Engineer: The target is a luciferase-like domain-containing protein from the Terrabacteria group, possibly just one domain.

Target sequence: MKFAHFTQTFPREGETAAQRFDLLWRELELCDETGFDYGFSSVHHFSRLRPSTTAFCAAAAARTSRLRLGTMGYAVPLYDPIRIVEEVAILDNITHGRLEVGLATGVTPEEFRVYGGDWENSHELATEAMFLLRKAFTSSKPFDFQGPFHQYEQVPLSVDPLQQPHPPIWLLSLEPEQLKAASQEGAHTGYIFFRPRQDAATSIRDYLQMWKEHNHQYGPNVCYVAFVYVDETDEAAVANGAQPIIDSMMTIYGRALGLDPSPEREYHDMAPHSESESGQSRSFGHESIDNQKWLDFDYLHENGLVIVGSPETVARKLRSAAQEGLFNVFCGEFNVGSLTEDSLMRSIKLFGTEVIPALRDFDPVEDSLRHPTPQI

Starting minibinder, 63 residues: GKIDNPHEVYRAIQKFVYDNDEAGPKNLKETLEKIKDVSGVENLDQAFDIFIEFFMQMYILGS

Computed backbone of the complex, before any changes:
């Protein structure tokens, strides 16, 4: 398997923006030294300290020598996508061929309100950008492009990517049309721990079958994103990791569902909030809906929705999860909630030195491609 | 994994996100009823699980 440090750049109490980035670079330096394969960041404009793809990849490249670097990913509808083509070519040279290209749709109404992007066609725009990138880097220059949304004539690109024909592309969707496009173009995919692994595995089997039919010169990567905490023992991992993970769950789950976010999540979030929005859990008007299970650590832990334990327990849980969910890239989010810097660095170090080696020769995605089970 | 019309589920969630600058409970009920209708799930608890799966993927991974 391969392993990523995945960050949403959660704010920490009492930290300046510069201090939070300094910590992120130290996290990535430790990952680079301890056998991680990737450093990934999510992107949300106007929310948290999520750097642009260019700023993150360029800054991380200066601090690391081995990590592959990417964001998940470019908010395509907010761009003229020819700018993404230019940036990708430049960044691949800056990173010395370590760039991974994530393509995303943008999410928040604020992003689209400020930038004026097309949210209704956001998935189709992300798919078009994938076609544009591949066309740009497989064609003689100057090149032409004719897509449903964008048309370019005689584009005189001056820089080729270092990776040939281009950096790896990710389209992180389990939607059938997106998976079909990703398999056709040789783009990687993935999902998050909120998706039941057995259900996701059904979609991934279809993706892997379509991938095989296109005879790509490289194998697919399927990533799985989850919270992780590793300590010396299972008891220590629960004692130190449980509350920090729930704090981060409250940040993502609470904000996504209109619950008041913690002030630590936004470095500029000093504006007054309405009383209905500040510090209160809100009912969604459905008494039969169990919306509290995602804030219950024992539920998350017992159902394998968070990856917490000793190195041996984490390795065992990840092997079982990867077999069930058909993923070969684990994307761990390590910097959670109020986790101390010492506990954070211990968790990353134990994962890199003890968990990664235990799983290096295990790849259930590659095994599924060699030994496909007949579909019923 | 065996839901009907997954593309229409994505569209219902996209509409929820972009129609609601203040994502919150007052509009979630309509979205859950739409998800139940287009996905073929039996009840609103199942529709909520589908909503969380798709919304959180869009929110974390941008797709």
């Amino acid at each position: 398997m391969k392993f990523a440090h995945f960050t949403q750049t959660f704010p920490r109490e009492g930290e300046t923006a510069a201090q939070r980035f300094d910590l992120l670079w130290r996290e990535l330096e430790l990952c680079d030294e301890t056998g991680f394969d990737y450093g990934f960041s999510s992107v949300h404009h106007f929310s948290r300290l999520r750097p642009s793809t260019t700023a993150f990849c360029a800054a991380a490249a200066a601090r690391t020598s081995r990590l592959r670097l990417g964001t998940m990913g470019y908010a395509v509808p907010l761009y003229d996508p020819i700018r993404i083509v230019e940036e990708v070519a430049i960044l691949d040279n800056i990173t010395h061929g370590r760039l991974e290209v994530g393509l995303a749709t943008g999410v928040t109404p604020e992003e689209f309100r400020v930038y004026g992007g097309d949210w209704e066609n956001s998935h189709e725009l992300a798919t078009e950008a994938m076609f544009l990138l591949r066309k740009a880097f497989t064609s003689s220059k100057p090149f032409d492009f004719q897509g449903p949304f964008h048309q370019y004539e005689q584009v005189p690109l001056s820089v080729d990517p270092l990776q040939q024909p281009h950096p790896p592309i990710w389209l992180l969707s389990l939607e059938p049309e997106q998976l079909k496009a990703a398999s056709q173009e040789g783009a990687h995919t993935g999902y998050i721990f909120f998706r039941p692994r057995q259900d996701a595995a059904t979609s991934i089997r279809d993706y892997l079958q379509m991938w095989k039919e296109h005879n790509h010169q490289y194998g697919p990567n399927v990533c799985y994103v989850a919270f992780v905490y590793v300590d010396e023992t299972d008891e220590a991992a629960v004692a130190n990791g449980a509350q920090p993970i729930i704090d981060s769950m409250m940040t993502i789950y609470g904000r996504a569902l209109g619950l008041d976010p913690s002030p630590e999540r936004e470095y500029h979030d000093m504006a007054p909030h309405s009383e209905s929005e500040s510090g209160q859990s809100r009912s969604f008007g459905h008494e039969s809906i169990d919306n509290q299970k995602w804030l219950d650590f024992d539920y998350l832990h017992e159902n394998g929705l968070v990856i917490v334990g000793s190195p041996e327990t984490v390795a065992r849980k990840l092997r079982s999860a990867a077999q069930e969910g058909l993923f070969n890239v684990f994307c761990g989010e390590f910097n959670v909630g109020s986790l101390t810097e010492d506990s954070l660095m211990r968790s990353i170090k134990l994962f890199g030195t003890e968990v990664i080696p235990a799983l290096r020769d295990f790849d259930p995605v590659e095994d599924s491609l060699r030994h496909p089970t007949p579909q019923i | 994994g065996k839901i009907d019309n997954p593309h229409e589920v994505y569209r219902a969630i996209q509409k929820f996100v972009y129609d609601n600058d203040e994502a919150g409970p007052k509009n979630l009920k309509e979205t859950l009823e739409k998800i139940k209708d287009v996905s073929g799930v039996e009840n609103l608890d199942q529709a909520f699980d589908i909503f969380i799966e798709f919304f959180m993927q869009m929110y974390i991974l941008g797709s």

What is the site like?

Analyst: Binder helix 3 reaches into a largely hydrophobic pocket lined by target F6, I192 and F194, while helix 1 lies along target P109, W119 and H123. All structures and outcomes here are computed, not measured. Each candidate is compared with the reference, the best design so far.

Engineer: Take E to Q at position 53, M to F at 56 and M to R at 58, in helix 3. E53 touches target R195 and P196, M56 target F194, I252, Y253 and A256, and M58 grazes target V107.

Analyst: The candidate ranks worse. R58 hydrogen-bonds to target T105, S122 and H123, but F56 loses target I252 and the binder shifts. The added bulk may fit poorly.

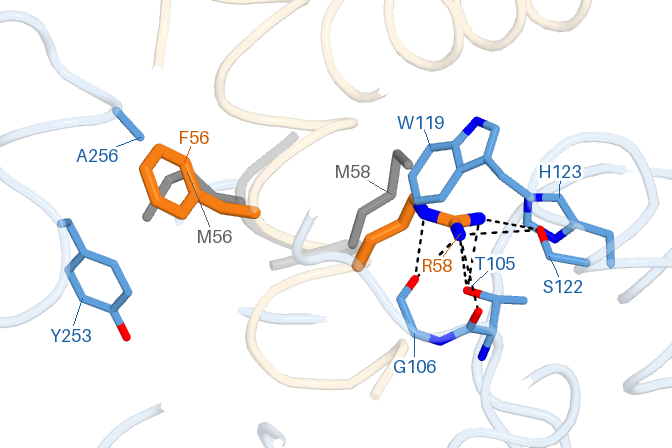
M to F at 56 and M to R at 58 (old gray, new orange), with target T105, H123 and Y253 in blue. These views use one predicted model apiece and draw its polar contacts as dashes; some don't hold up in repeat predictions, and the text doesn't count them.

Engineer: What about L to F at position 44, F to S at 55 and I to L at 60? L44 brushes target H286 and I289, F55 meets target A256, and I60 sits in the pocket.

Analyst: That is a predicted loss. S55 hardly reaches target A256 and L60 loses target F6, so poorer hydrophobic packing is a plausible cause.

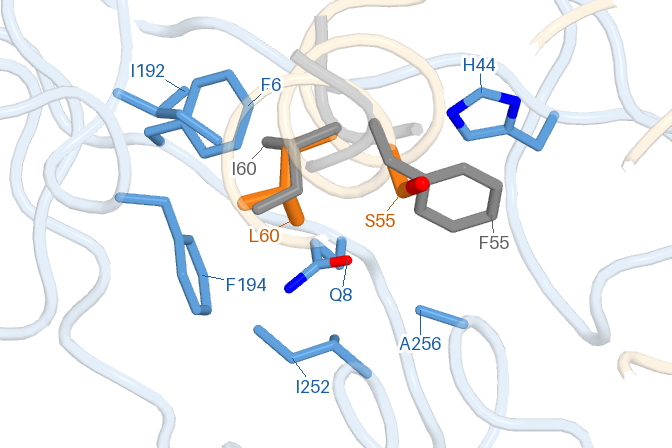
I to L at 60 and F to S at 55, with target F6, I192 and A256.

Engineer: And E to K at position 22, in helix 1, with P to G at 25, in the following loop? Only P25 has a steady partner, target F284.

Analyst: This is predicted to strengthen binding and becomes the reference. Neither new residue makes lasting contact, but binder Y10 gains a hydrogen bond to target R195. A freer loop may help helix 1 settle, though neither replacement is isolated.

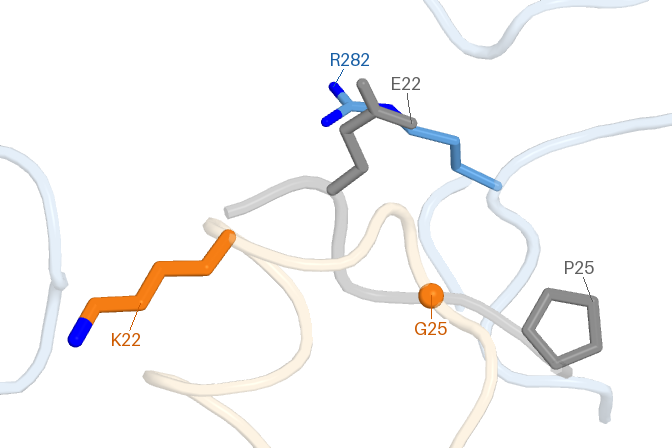
P to G at 25 and E to K at 22, with target R282, the old binder overlaid on the new pose.

Engineer: Now N to D at position 5, E to L at 8 and Q to D at 14. Only Q14, in helix 1, engages the target, packing against its W119 and hydrogen-bonding to its S122.

Analyst: The modelled interaction gets much weaker. D14 keeps target W119 but loses the hydrogen bond, and the binder moves, parting its H7 from target E175. Those lost bonds may contribute.

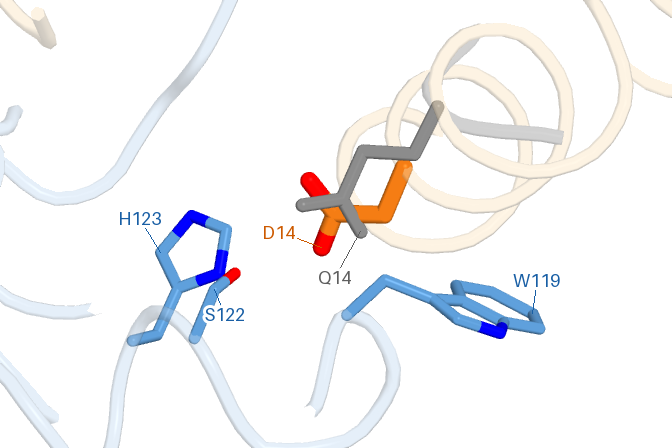
Q to D at 14, with target W119, S122 and H123.

Engineer: Suppose Q to D at position 14 comes with E to S at 30, a helix 2 position without steady contact.

Analyst: It ranks worse. D14 stays against target W119 and trades target S122 for H123 as its hydrogen-bond partner. The contacts leave the loss unexplained.

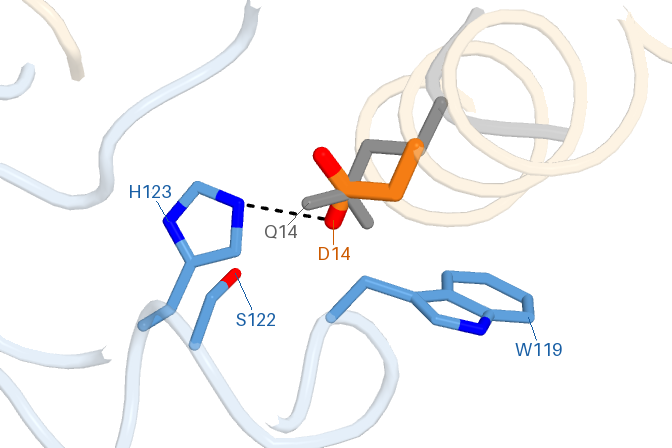
Q to D at 14, beside target W119, S122 and H123.

Engineer: How about F to L at position 55 and Q to W at 57? F55 rests on target A256, and Q57 hydrogen-bonds to the backbone of target G190 and I192.

Analyst: The pair is expected to reduce affinity. L55 adds target L257 and W57 spreads over target L172 to L174, but both backbone bonds go and the binder shifts. Extra packing apparently fails to compensate.

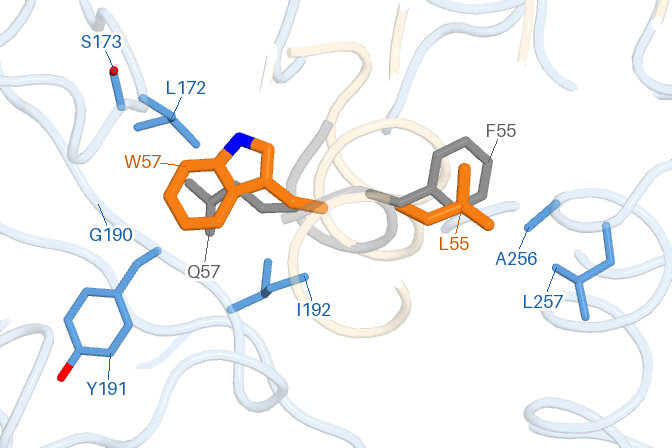
Q to W at 57 and F to L at 55, with target G190, I192 and A256.

Engineer: Consider G to R at position 1, E to F at 53 and L to H at 61. G1 bonds to target D199, E53 touches target P196, and L61 nestles among target F6, L172, Y191 and I192.

Analyst: The predicted loss is large, and no reliable pose emerges. Polar histidine may suit that greasy pocket poorly, but the other replacements could matter too.

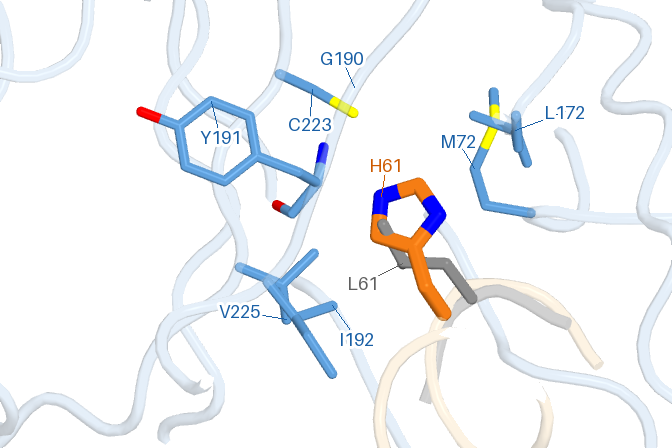
L to H at 61, with target L172, Y191 and I192.

Engineer: What of R to Y at position 11 and G to Q at 62? R11 skims target E120, while G62, in the tail, bonds to target T105.

Analyst: The modelled interaction gets weaker. Y11 makes only glancing contact, and Q62 adds bonds to target G106 and L172. Losing arginine's charge or glycine's flexibility might outweigh them.

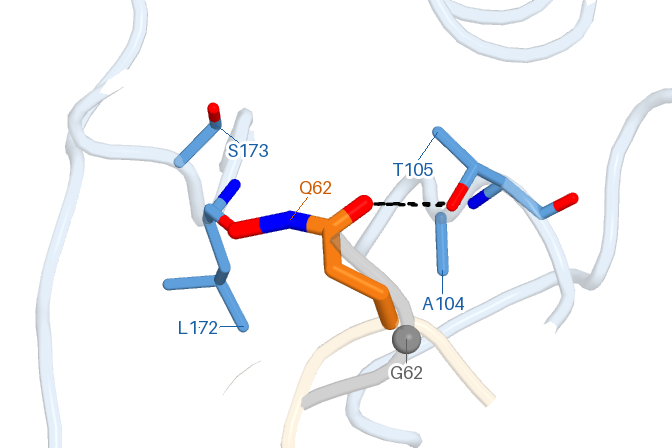
G to Q at 62, with target T105 and L172.

Engineer: Then I to V at position 60, G to A at 62 and S to Q at 63? I60 occupies the pocket, G62 holds target T105, and S63 touches target S173.

Analyst: This candidate ranks worse. Q63 bonds to target S42 and V43, but the T105 bonds disappear and both V60 and binder L61 lose target F6. The rearranged tail may unseat the helix tip.

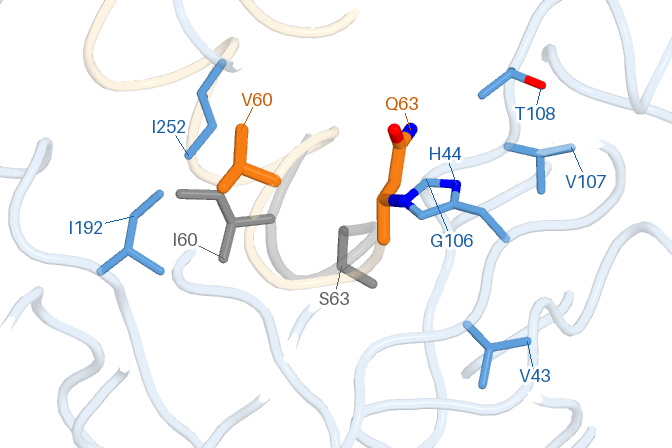
S to Q at 63 and I to V at 60, with target V43, H44 and I192, the old binder overlaid on the new pose.

Engineer: Take Q to Y at position 14, G to Q at 24 and Y to T at 59. Q14 meets target W119 and S122, loop residue G24 has no steady partner, and Y59 engages target H44 and R48.

Analyst: These are predicted to weaken binding. Y14 packs against target F112 and W119, while T59 keeps only its backbone bond to target H44. Threonine is probably too short to replace tyrosine's contacts.

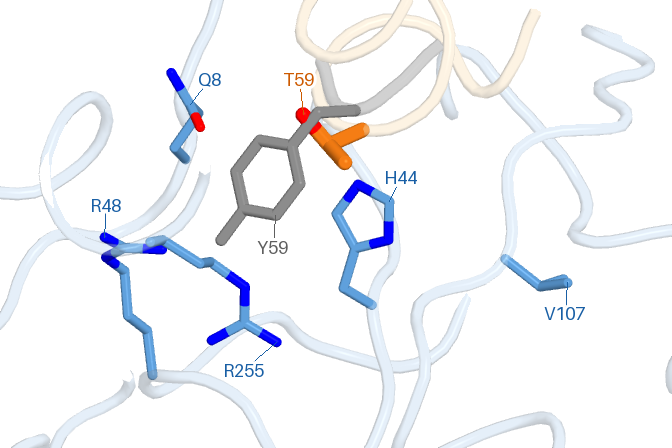
Y to T at 59, with target H44 and R48.

Engineer: And P to L at position 6, F to I at 48 and Q to L at 57? They touch target P176, I289 and the G190 to I192 strand, respectively.

Analyst: It ranks far worse, with no trustworthy placement. Leucine's side chain cannot make glutamine's hydrogen bonds, one possible cause among the three replacements.

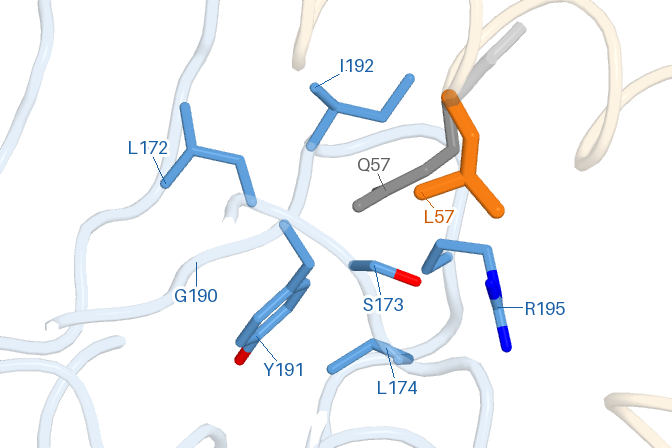
Q to L at 57, with target G190 and I192, the candidate overlaid on the earlier pose.

Engineer: What happens with D to Q at position 49 and M to V at 58? D49 forms a salt bridge with target K293, and M58 lies against target V107.

Analyst: They are expected to reduce affinity. V58 retains its partner, but neutral Q49 gives up the salt bridge, which seems the likelier cost.

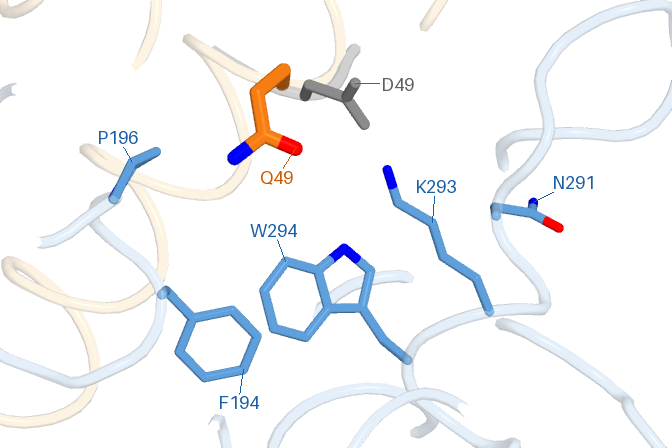
D to Q at 49, with target K293 and W294.

Engineer: Consider F to Y at position 54, G to A at 62 and S to N at 63, which contact target R195, T105 and S173, respectively.

Analyst: That brings a large predicted loss. A62 bonds to target T105 and G106, and N63 to target V43 and H44. However, Y54 only grazes target R195, and binder Q57 loses its bond to target G190, suggesting that helix 3 sits less well.

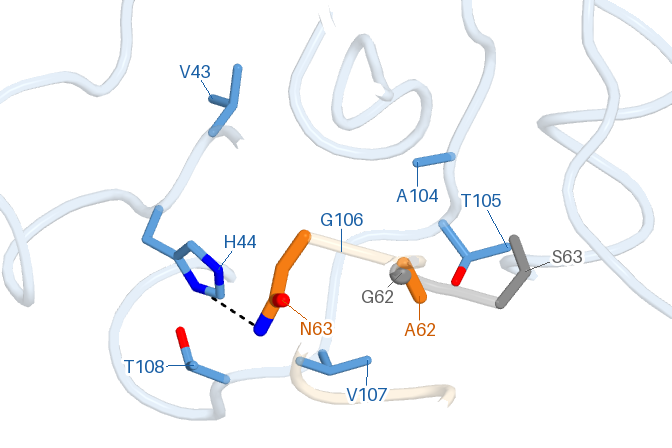
S to N at 63 and G to A at 62, with target V43, H44 and T105, the old binder overlaid on the new pose.

Engineer: How about I to M at position 60, in the pocket, and S to Y at 63, beside target S173?

Analyst: Predicted binding is essentially unchanged. Y63 packs broadly against target L103 to T105 and L171 to S173, while M60 exchanges target F6 and Q8 for F193 and I252. Gains and losses may cancel.

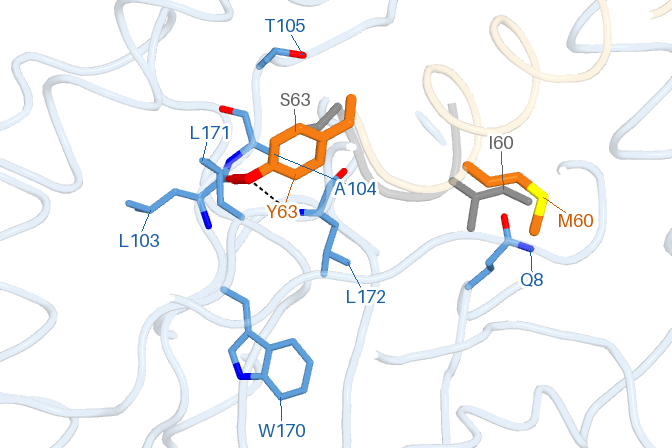
S to Y at 63 and I to M at 60, with target Q8, T105 and L172.

Engineer: And Y to F at position 10 with I to Q at 52? Y10 touches target H123 and E175 and bonds to target R195. I52 sits among target F194, Y253 and W294.

Analyst: The candidate ranks far worse, and its pose is uncertain. Removing tyrosine's hydroxyl or putting a polar amide into that aromatic patch could be responsible.

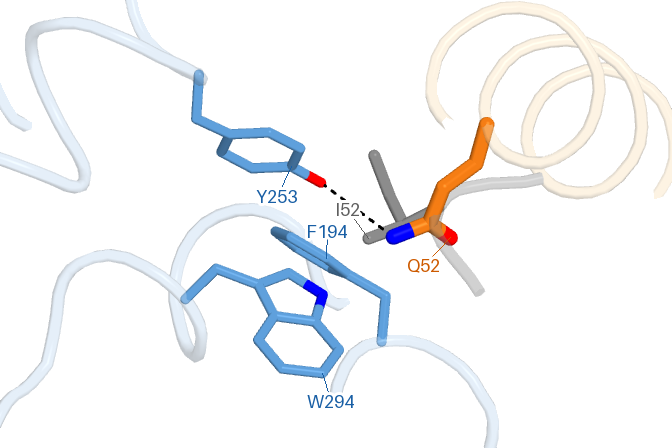
I to Q at 52, with target F194, Y253 and W294.

Engineer: What about E to L at position 8, V to L at 9 and Q to D at 14, all in helix 1? Only Q14 has steady partners, target W119 and S122.

Analyst: This is a large predicted gain and becomes the reference. D14 touches target W119 and bonds to target H123, and the binder shifts, bringing its Y10 against target L174 and P176. Neither leucine holds the target. The other two replacements also appear in losing candidates, so L9 may help reseat the helix, though it is never tested alone.

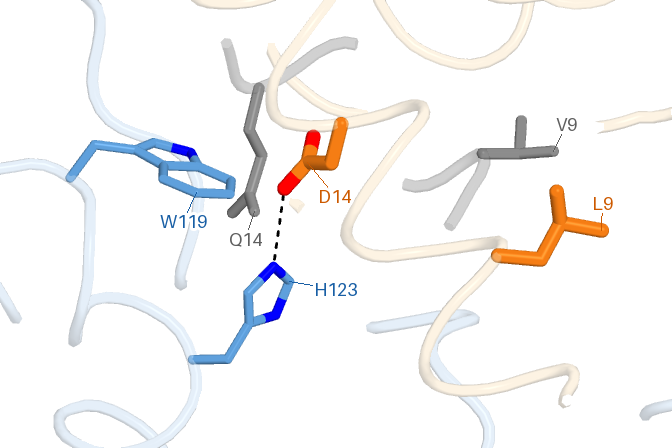
Q to D at 14 and V to L at 9, with target W119 and H123, the old binder overlaid on the new pose.

Engineer: Which design is best overall?

Analyst: That one, carrying L8, L9, D14, K22 and G25. It ranks far better than the start, with a confidently predicted interface.

Final sequence: GKIDNPHLLYRAIDKFVYDNDKAGGKNLKETLEKIKDVSGVENLDQAFDIFIEFFMQMYILGS

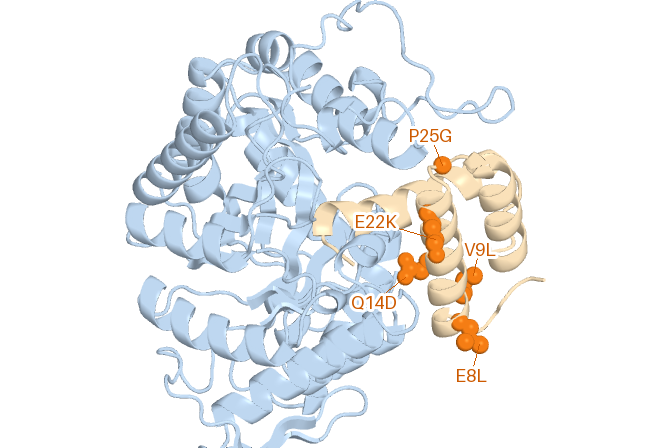
The final complex, target pale blue and binder pale orange, with side chains that differ from the start as orange spheres.

Engineer: So what does this target want from a binder?

Analyst: The predictions favor hydrophobic side chains on helix 3: I52 against target F194, Y253 and W294, M56 against target I252, and I60 and L61 around target F6 and I192. They also favor keeping D49 for target K293, Q57 beside target I192, Y59 near target R48, and glycine at 62. On helix 1, aromatic Y10 and Y18 cover target L174 to P176 and W119, respectively, while R11 pairs with target E124. D14 is favored only alongside L8 and L9.

The predictions argue against polar residues at 52 or 61, hydrophobic ones at 57, and extra tail bonds that cost pocket contacts. Both gains involve positions without steady target contact in the resulting design, suggesting that helix placement matters too. Because the replacements come in groups, each single-position preference remains an inference.